# Side-chain replacements in a nanobody designed against YhcF

The target was YhcF, a GntR-family DNA-binding transcriptional regulator from Bacteroidota, possibly represented here by a single domain.

Target sequence: MLFTSDKAIYLQIKELVMEKILLEEWLPDTKLPSVRDFGAEIEVNPNTVMRAYDILQQDQIIYNKRGVGFFVSPEARALAQQEKKKEFIETELPTFFKTMHLLKMEINEIINLYNDYKS

Starting nanobody (VHH, 125 residues): EVQLLESGGGEVQPGGSLRLSCAASGFTVSTSRMSWYRQAPGKQREWVSTIFPNGRTFYAESVKGRFTISRDNAKNTLYLQMSSLRAEDTAVYYCAKLETTRGPGGRIEGSFFYWGQGTLVTVKP

Modelled complex:
């Protein structure tokens, strides 16, 4: 995975975990890699991975079975979808609409473009 | 002592409806993360639905639009309203409570499930 410099590494690890859940690469009630193993896989300090796992646990995306490890919450995919949708609506969509307004683009044009994209 | 007792299971024709109940004691349903799971013969137990203390609800894709989780705070009871039932919905349905434990300083130390005994739902082929 490629990390960028514009965001803390532990937040990028959180996003990576959420992406794996959204893509159904990591399934509900299955075990995540240990902090050590995941750190080795993505070449990150285990303490940084643990910080990401702590936030994911607080957000109920994952849960911990003491002495066993971390697991994907059953609700994780739906929770991750809602967080990603909220972020998109609040941070990207306003800029997108502003550009559409400046260019006098109509909403039907976007509907057609989206339908072409998903085909 | 935390106790969960499911009821409302039975036999139903395809397309039919059932309402499952989970009577809870030893804790308050409305302030707890409550879930339904099911286990079909020969399969692993799978998640069906969750309701959070704030009232938000979540569903597995296989039941979305057909099942509704709810609760009655006065009766301290969790419900699963099932409609448009299919043969693949045949399973033992379990009520579950996920409890999070915290150590000194409030840090999450772990979580574990309390399970009911289950109630059998059979959708005839």
């Amino acid at each position: 995975m490629l990390f960028t410099s514009d965001k803390a590494i532990y937040l990028q690890i959180k996003e990576l975990v959420m992406e794996k859940i959204l893509l159904e690469e990591w399934l509900p009630d299955t075990k995540l890699p240990s902090v050590r193993d995941f750190g080795a896989e993505i070449e990150v300090n285990p303490n940084t991975v643990m910080r990401a796992y702590d936030i994911l646990q607080q957000d109920q995306i994952i849960y911990n079975k003491r002495g066993v490890g971390f697991f994907v919450s059953p609700e994780a995919r739906a929770l991750a979808q809602q967080e990603k949708k909220k972020e998109f609506i609040e941070t990207e969509l306003p800029t997108f609409f502003k550009t559409m307004h400046l260019l006098k683009m109509e909403i039907n044009e976007i509907i057609n473009l989206y339908n072409d994209y998903k085909s | 002592e935390v106790q969960l007792l499911e009821s409302g299971g039975g036999e139903v024709q395809p397309g039919g409806s059932l309402r499952l109940s989970c009577a809870a004691s030893g804790f308050t349903v409305s302030t707890s993360r409550m879930s339904w799971y099911r286990q079909a013969p020969g399969k692993q137990r799978e998640w069906v639905s969750t309701i959070f203390p704030n009232g938000r609800t979540f569903y597995a894709e296989s039941v979305k639009g057909r099942f509704t989780i709810s609760r009655d705070n006065a009766k301290n009871t969790l419900y699963l309203q099932m409609s448009s039932l299919r043969a693949e919905d045949t399973a033992v349905y379990y009520c579950a409570k996920l409890e999070t434990t915290r150590g000194p300083g409030g840090r999450i130390e772990g979580s574990f499930f309390y399970w009911g005994q289950g109630t059998l739902v059979t959708v005839k082929p």

Numbering is sequential along each chain and follows no antibody scheme. Residues belong to the binder unless assigned to the target.

In the starting model, R33 of CDR1, framework W47, and T50, F52 and F58 of CDR2 gathered around target E75, a helical residue. CDR3 ran along the target strand bearing Y63 and N64 and formed salt bridges with target D54 and R66. All structures and effects on binding were computed from predictions of the interface, and none was measured.

## Trial 1. R33Q and R107K

The R33Q/R107K variant was predicted to bind far less tightly than the starting sequence, which remained the working design. R33 in CDR1 had formed a salt bridge with target E75, and R107 in CDR3 another with target D54. The variant could not be placed reliably on the target. Glutamine lacks the charge and lysine has a shorter reach, so either replacement could have been responsible.

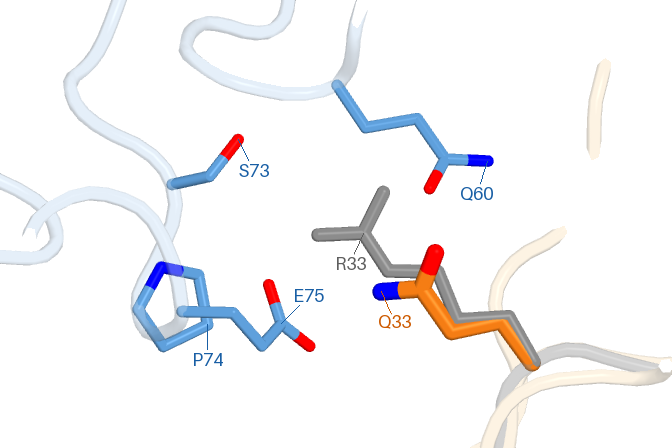
R33Q overlaid on the earlier pose, with the old side chain in gray, the new one in orange, and target Q60, S73, P74 and E75 in blue. Each close-up shows one of several predicted models, with close polar atoms joined by dashes; the text goes by what most predictions agree on, which may be fewer bonds.

## Trial 2. M34I and F113Y

Introduced together, M34I and F113Y were about neutral for predicted binding and were not kept. Position 34 in CDR1 had no persistent target contact with either side chain. In CDR3, F113 had rested against target Y63, whereas tyrosine only grazed target D29, Y63 and P74, suggesting that close packing here was dispensable.

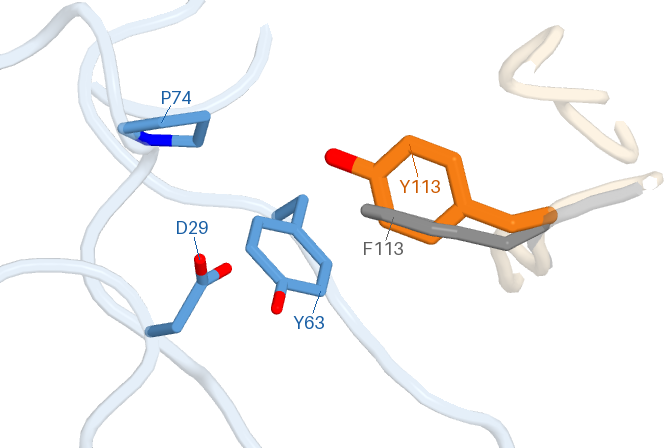
F113Y beside target D29, Y63 and P74.

## Trial 3. T100V

T100V was expected to weaken binding greatly and was set aside. T100 in CDR3 had no stable contact with the target, yet exchanging its hydroxyl for a methyl group left no dependable model of the complex. The contacts did not explain this result.

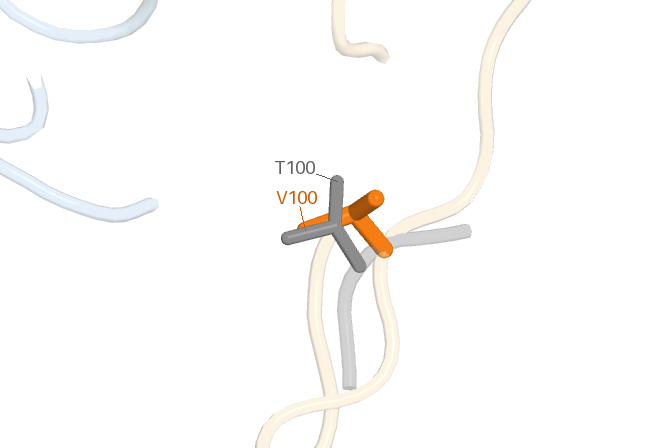
T100V, with no target residue near enough to be drawn.

## Trial 4. F58Y, G110P and S111G

With F58Y, G110P and S111G, predicted binding fell sharply, and the working design stood. F58 in CDR2 had lain against target E75, A78, L79 and Q82. In CDR3, G110 had brushed target N64 and R66, while S111 had packed against target Y63 and paired backbones with target N64. The variant's placement was uncertain. Proline restricts the backbone and glycine loosens it, which may have disturbed that pairing, although the added hydroxyl at position 58 could also have contributed.

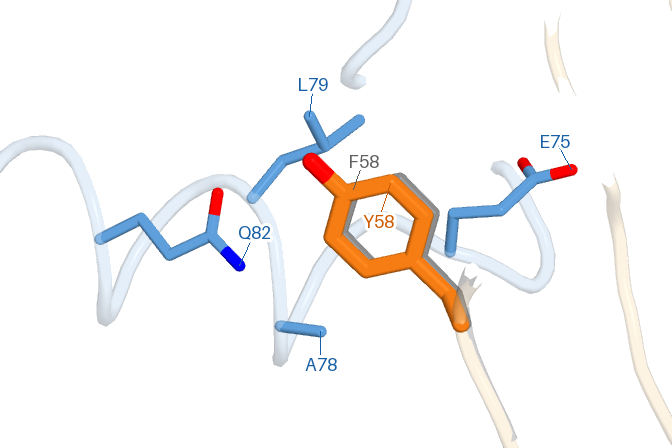
F58Y overlaid on the earlier pose, with target E75, A78, L79 and Q82.

## Trial 5. T50R, G110S and S111G

The T50R/G110S/S111G variant was predicted to bind much more weakly than the working design and was discarded. T50 in CDR2 had both packed against and hydrogen-bonded to target E75, and the variant had no well-defined binding mode. Arginine complements glutamate in charge but may have been too bulky here. The CDR3 replacements, which removed the serine side chain from target Y63, offered another possible cause.

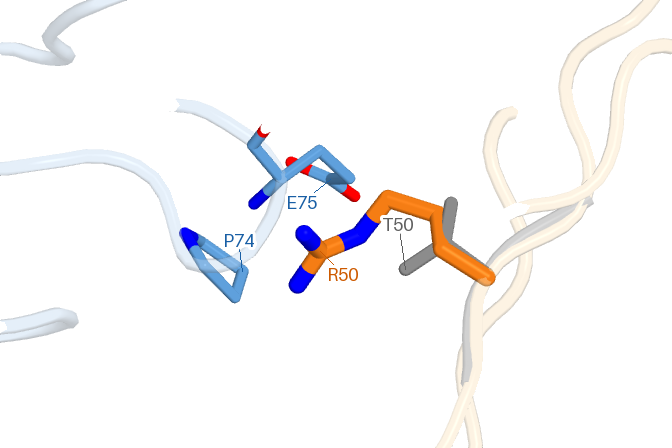
T50R overlaid on the earlier pose, with target P74 and E75.

## Trial 6. F52L, R56F and G110Q

Together, F52L, R56F and G110Q were a large setback for modelled binding and were not adopted. In CDR2, F52 had packed against target Q60 and E75, and R56 had donated a hydrogen bond to target Q82. No reliable complex emerged. Leucine lacks the flat ring, a phenylalanine side chain cannot supply that bond, and glutamine adds bulk near target R66, but these effects could not be separated.

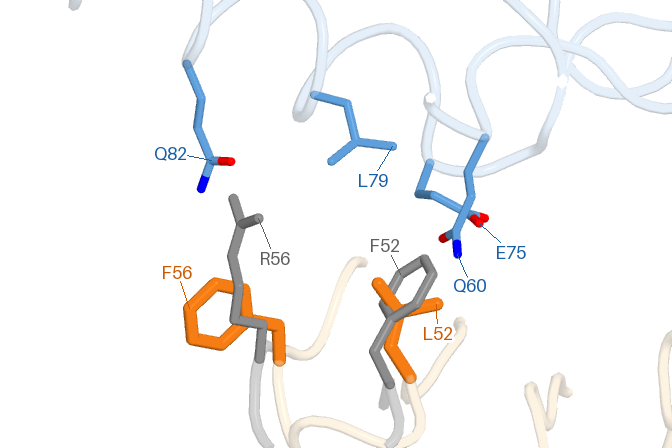
F52L and R56F with target Q60, E75, L79 and Q82.

## Trial 7. F52Q and R56H

F52Q with R56H was expected to leave binding about as it was, and the pair was not retained. Q52 replaced the ring's packing with hydrogen bonds to the same target residues, Q60 and E75. H56 lost the link to target Q82, and T50 its hydrogen bond to target E75. The gains and losses may have roughly cancelled.

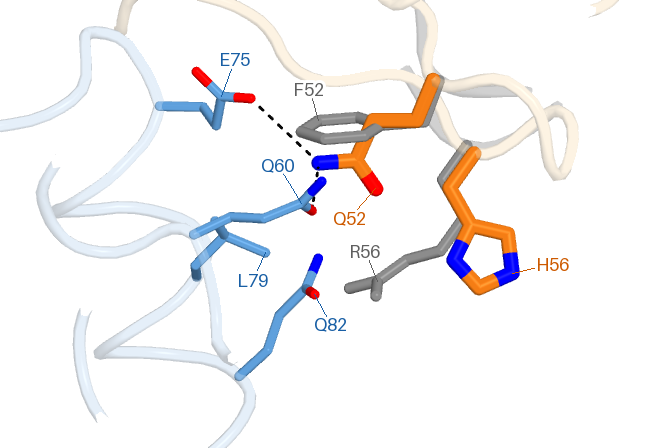
F52Q and R56H with target Q60, E75, L79 and Q82.

## Trial 8. R33Y and F52T

When R33Y and F52T were made, computed binding dropped steeply, and neither was kept. Both original residues had engaged target E75, R33 through charge and F52 through packing, and the variant could not be positioned with confidence. Removing the cation and shrinking the ring to threonine probably left this glutamate poorly accommodated.

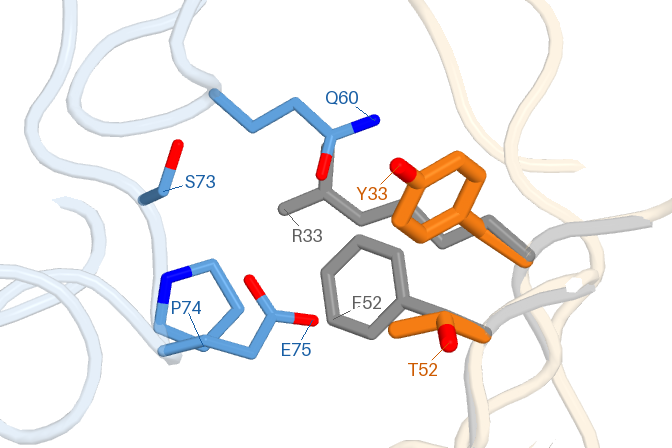
R33Y and F52T overlaid on the earlier pose, with target Q60, S73, P74 and E75.

## Trial 9. F52N

The F52N variant was predicted to bind far less tightly than the working design and was dropped. This replacement alone removed the ring from target Q60 and E75 and left the binding mode unresolved. Asparagine is one methylene shorter than the glutamine tolerated alongside R56H, so its amide may have been unable to reach those partners.

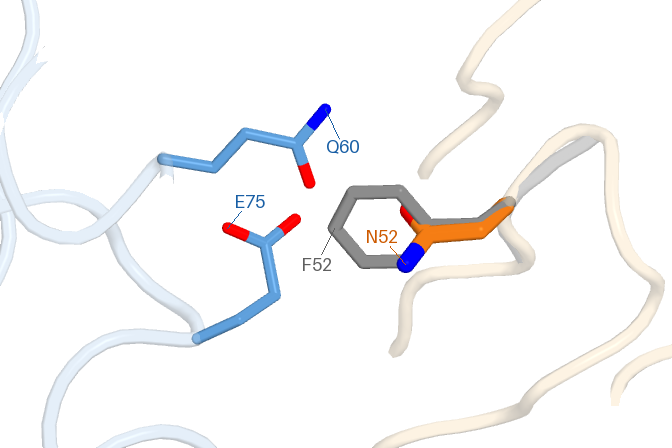
F52N overlaid on the earlier pose, with target Q60 and E75.

## Trial 10. G110N

Introduced alone, G110N was an improvement for predicted binding and entered the working design. Glycine at this CDR3 position had only skimmed target N64 and R66. Asparagine packed against target R66 and hydrogen-bonded to its backbone, while S111 gained a further hydrogen bond to the backbone of target N64. The small, neutral amide appeared well suited to the backbone groups where the target strand gives way to a loop.

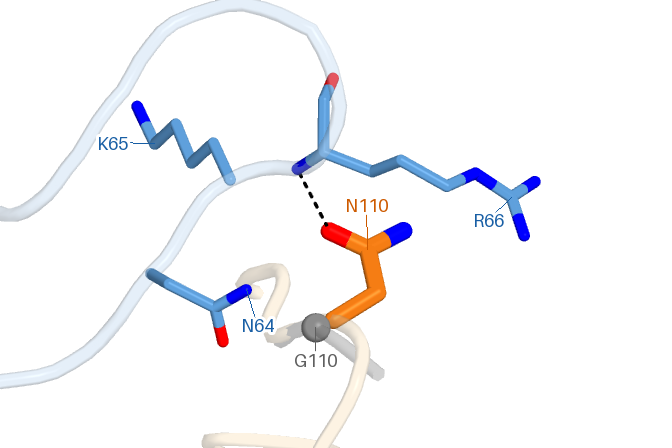
G110N with target N64, K65 and R66.

## Trial 11. F112Y

F112Y was expected to have little effect on binding, and the working design was unchanged. Neither ring at this CDR3 position made lasting contact with the target. Elsewhere, F58 ceased to pack against target Q82, at no evident cost.

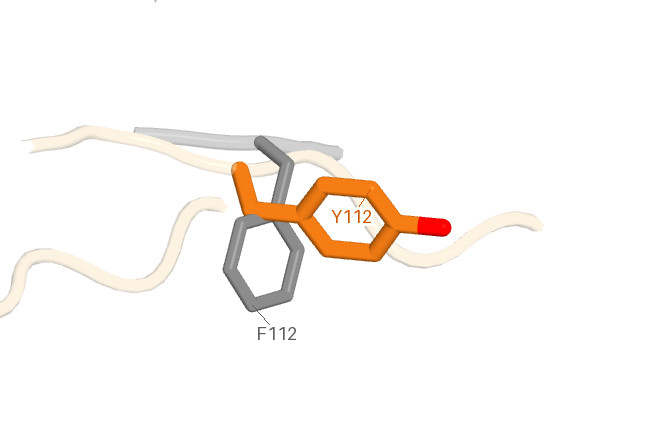
F112Y, with no target residue close enough to show.

## Trial 12. R56N and S111A

With R56N and S111A in place, predicted binding went down, and the pair was rejected. N56 only grazed target Q82, to which arginine had hydrogen-bonded. A111 preserved the backbone pairing with target N64 but lost serine's additional bond to that backbone and its packing against target Y63. The missing hydroxyl was a plausible cause, although S111A was not tested alone.

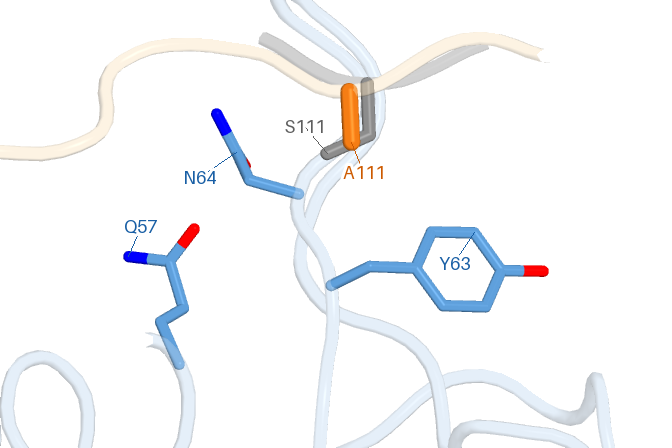
S111A with target Q57, Y63 and N64.

## Trial 13. R56N, L98F and T100V

The R56N/L98F/T100V variant was predicted to bind more tightly and became the working design. In CDR3, L98 had made no consistent target contact, whereas F98 packed against target Y63. N56 again only brushed target Q82, and position 100 still lacked a steady partner. R33 gained packing against target Q60 but lost a hydrogen bond to target S73. Framework Y37 lost its hydrogen bond to target D29, and S111 its packing against target Y63.

The new aromatic contact may have outweighed these losses, but no variant isolated it. T100V, strongly unfavorable alone in the starting sequence, was accommodated here, suggesting that its effect depended on the surrounding residues.

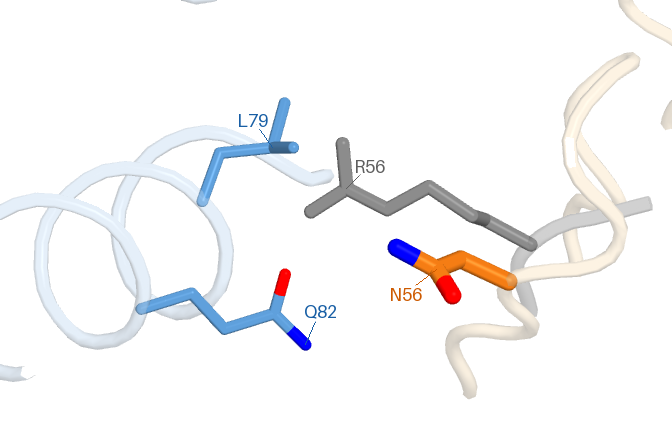
R56N with target L79 and Q82.

## Trial 14. R102E

Introduced into the working design, R102E was a neutral change for computed binding and was not carried forward. Neither side chain at this CDR3 position engaged the target steadily, which probably explained why charge reversal was tolerated. S111 regained its packing against target Y63 without apparent benefit.

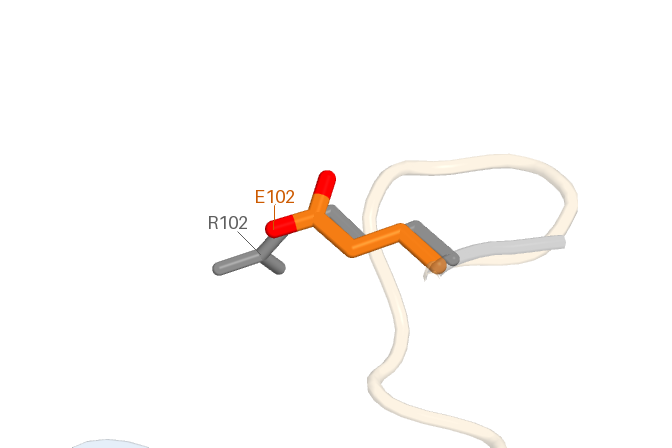
R102E, with no target residue within drawing range.

## Trial 15. T31S, I108T and E109Y

T31S, I108T and E109Y were together expected to weaken binding and were not kept. Position 31 in CDR1 had no regular target contact before or after. In CDR3, T108 still packed against target Q57, as isoleucine had. Y109 kept the backbone hydrogen bond to target N64 but exchanged the salt bridge with target R66 for packing. The lost charge pair, or the smaller nonpolar surface at position 108, could have accounted for the decline.

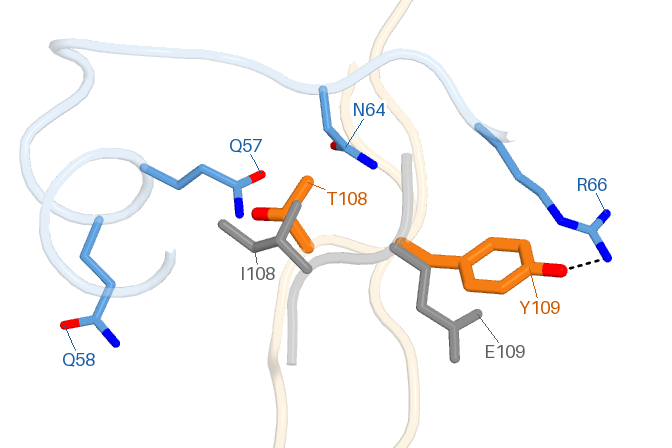
E109Y and I108T with target Q57, Q58, N64 and R66.

## Trial 16. F58W, E109H and N110E

When F58W, E109H and N110E were made, modelled binding fell far below that of the working design, which was retained. No trustworthy placement was obtained. Tryptophan may have crowded the target helix around A78 and L79, where F58 had packed. The other replacements altered both partners of target R66, removing the salt-bridging carboxylate of E109 and the amide of N110.

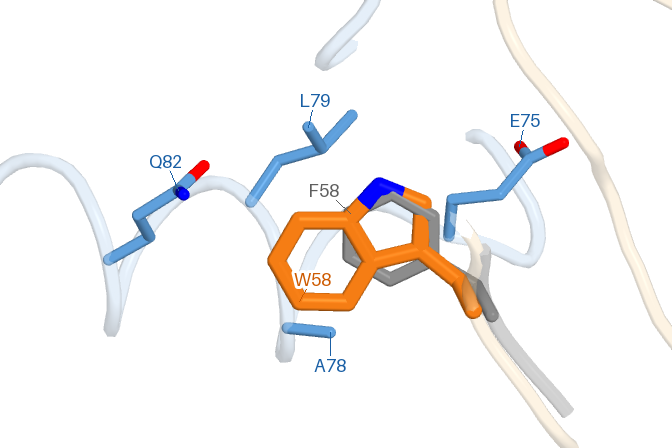
F58W with target E75, A78, L79 and Q82.

## Trial 17. T50D, R107Y and N110R

The T50D/R107Y/N110R variant was predicted to bind much less tightly and was discarded. Its orientation on the target was uncertain, but each replacement looked electrostatically unfavorable. T50D put an acid where threonine had bonded to target E75, R107Y removed the cation paired with target D54, and N110R put a cation where asparagine had met target R66. Their individual shares were unknown.

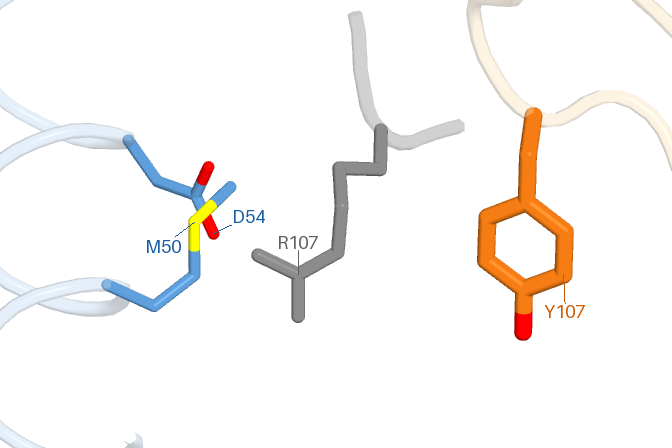
R107Y overlaid on the earlier pose, with target M50 and D54.

## Trial 18. F58V and F112Y

In combination, F58V and F112Y improved predicted binding, and both were kept. V58 maintained the packing against target E75, A78 and L79 but not Q82. Target Q82 instead gained hydrogen bonds with N56 and the backbone of T57, and F52 gained packing against target L79. The smaller side chain may have let CDR2 settle closer to the helix. Because Y112 again had no stable target contact and had been neutral in an earlier background, F58V was the likelier contributor.

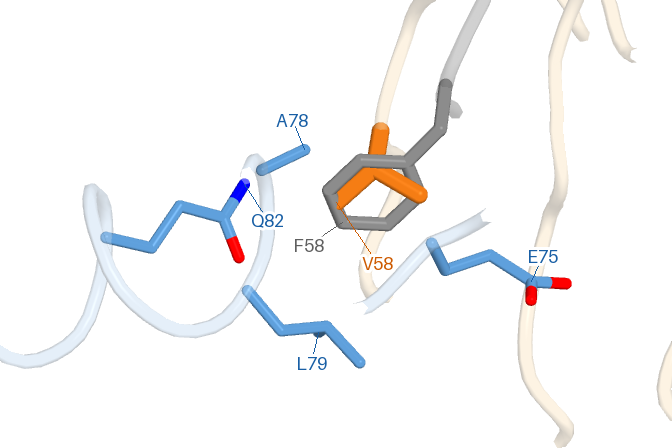
F58V with target E75, A78, L79 and Q82.

## The final design

The best design came from trial 18 and carried R56N, F58V, L98F, T100V, G110N and F112Y. It was predicted to bind far better than the starting nanobody, with moderate confidence in the modelled interface.

Final sequence: EVQLLESGGGEVQPGGSLRLSCAASGFTVSTSRMSWYRQAPGKQREWVSTIFPNGNTVYAESVKGRFTISRDNAKNTLYLQMSSLRAEDTAVYYCAKFEVTRGPGGRIENSYFYWGQGTLVTVKP

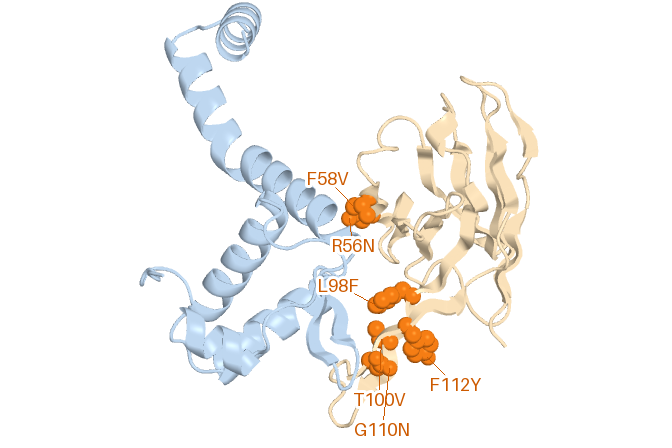
The final complex, with the target in pale blue, the binder in pale orange, and side chains that differ from the start as orange spheres.

## What this target wants from a binder

Around target E75, the predictions favored arginine at position 33 and a small hydrogen-bonding threonine at 50, supported by W47. Position 52 appeared to need enough reach for target Q60 and E75, supplied by phenylalanine or, alongside R56H, glutamine. Along target A78, L79 and Q82, the preferred arrangement was a compact valine at 58 with hydrogen bonds from N56 and the T57 backbone.

In CDR3, the predictions favored complementary charges, with R107 facing target D54 and E109 facing target R66, and I108 packed against target Q57 between them. They also favored small polar side chains, N110 and S111, bonded to the target backbone, and an aromatic ring at 98 against target Y63. Several of these preferences rested on combined replacements.

The predictions argued against removing the salt bridges, placing charge at 50 or 110, shortening 52, enlarging 58, or stripping the hydroxyl from 111. Positions without target contacts were often tolerant, but T100V indicated that they too need checking in each sequence background.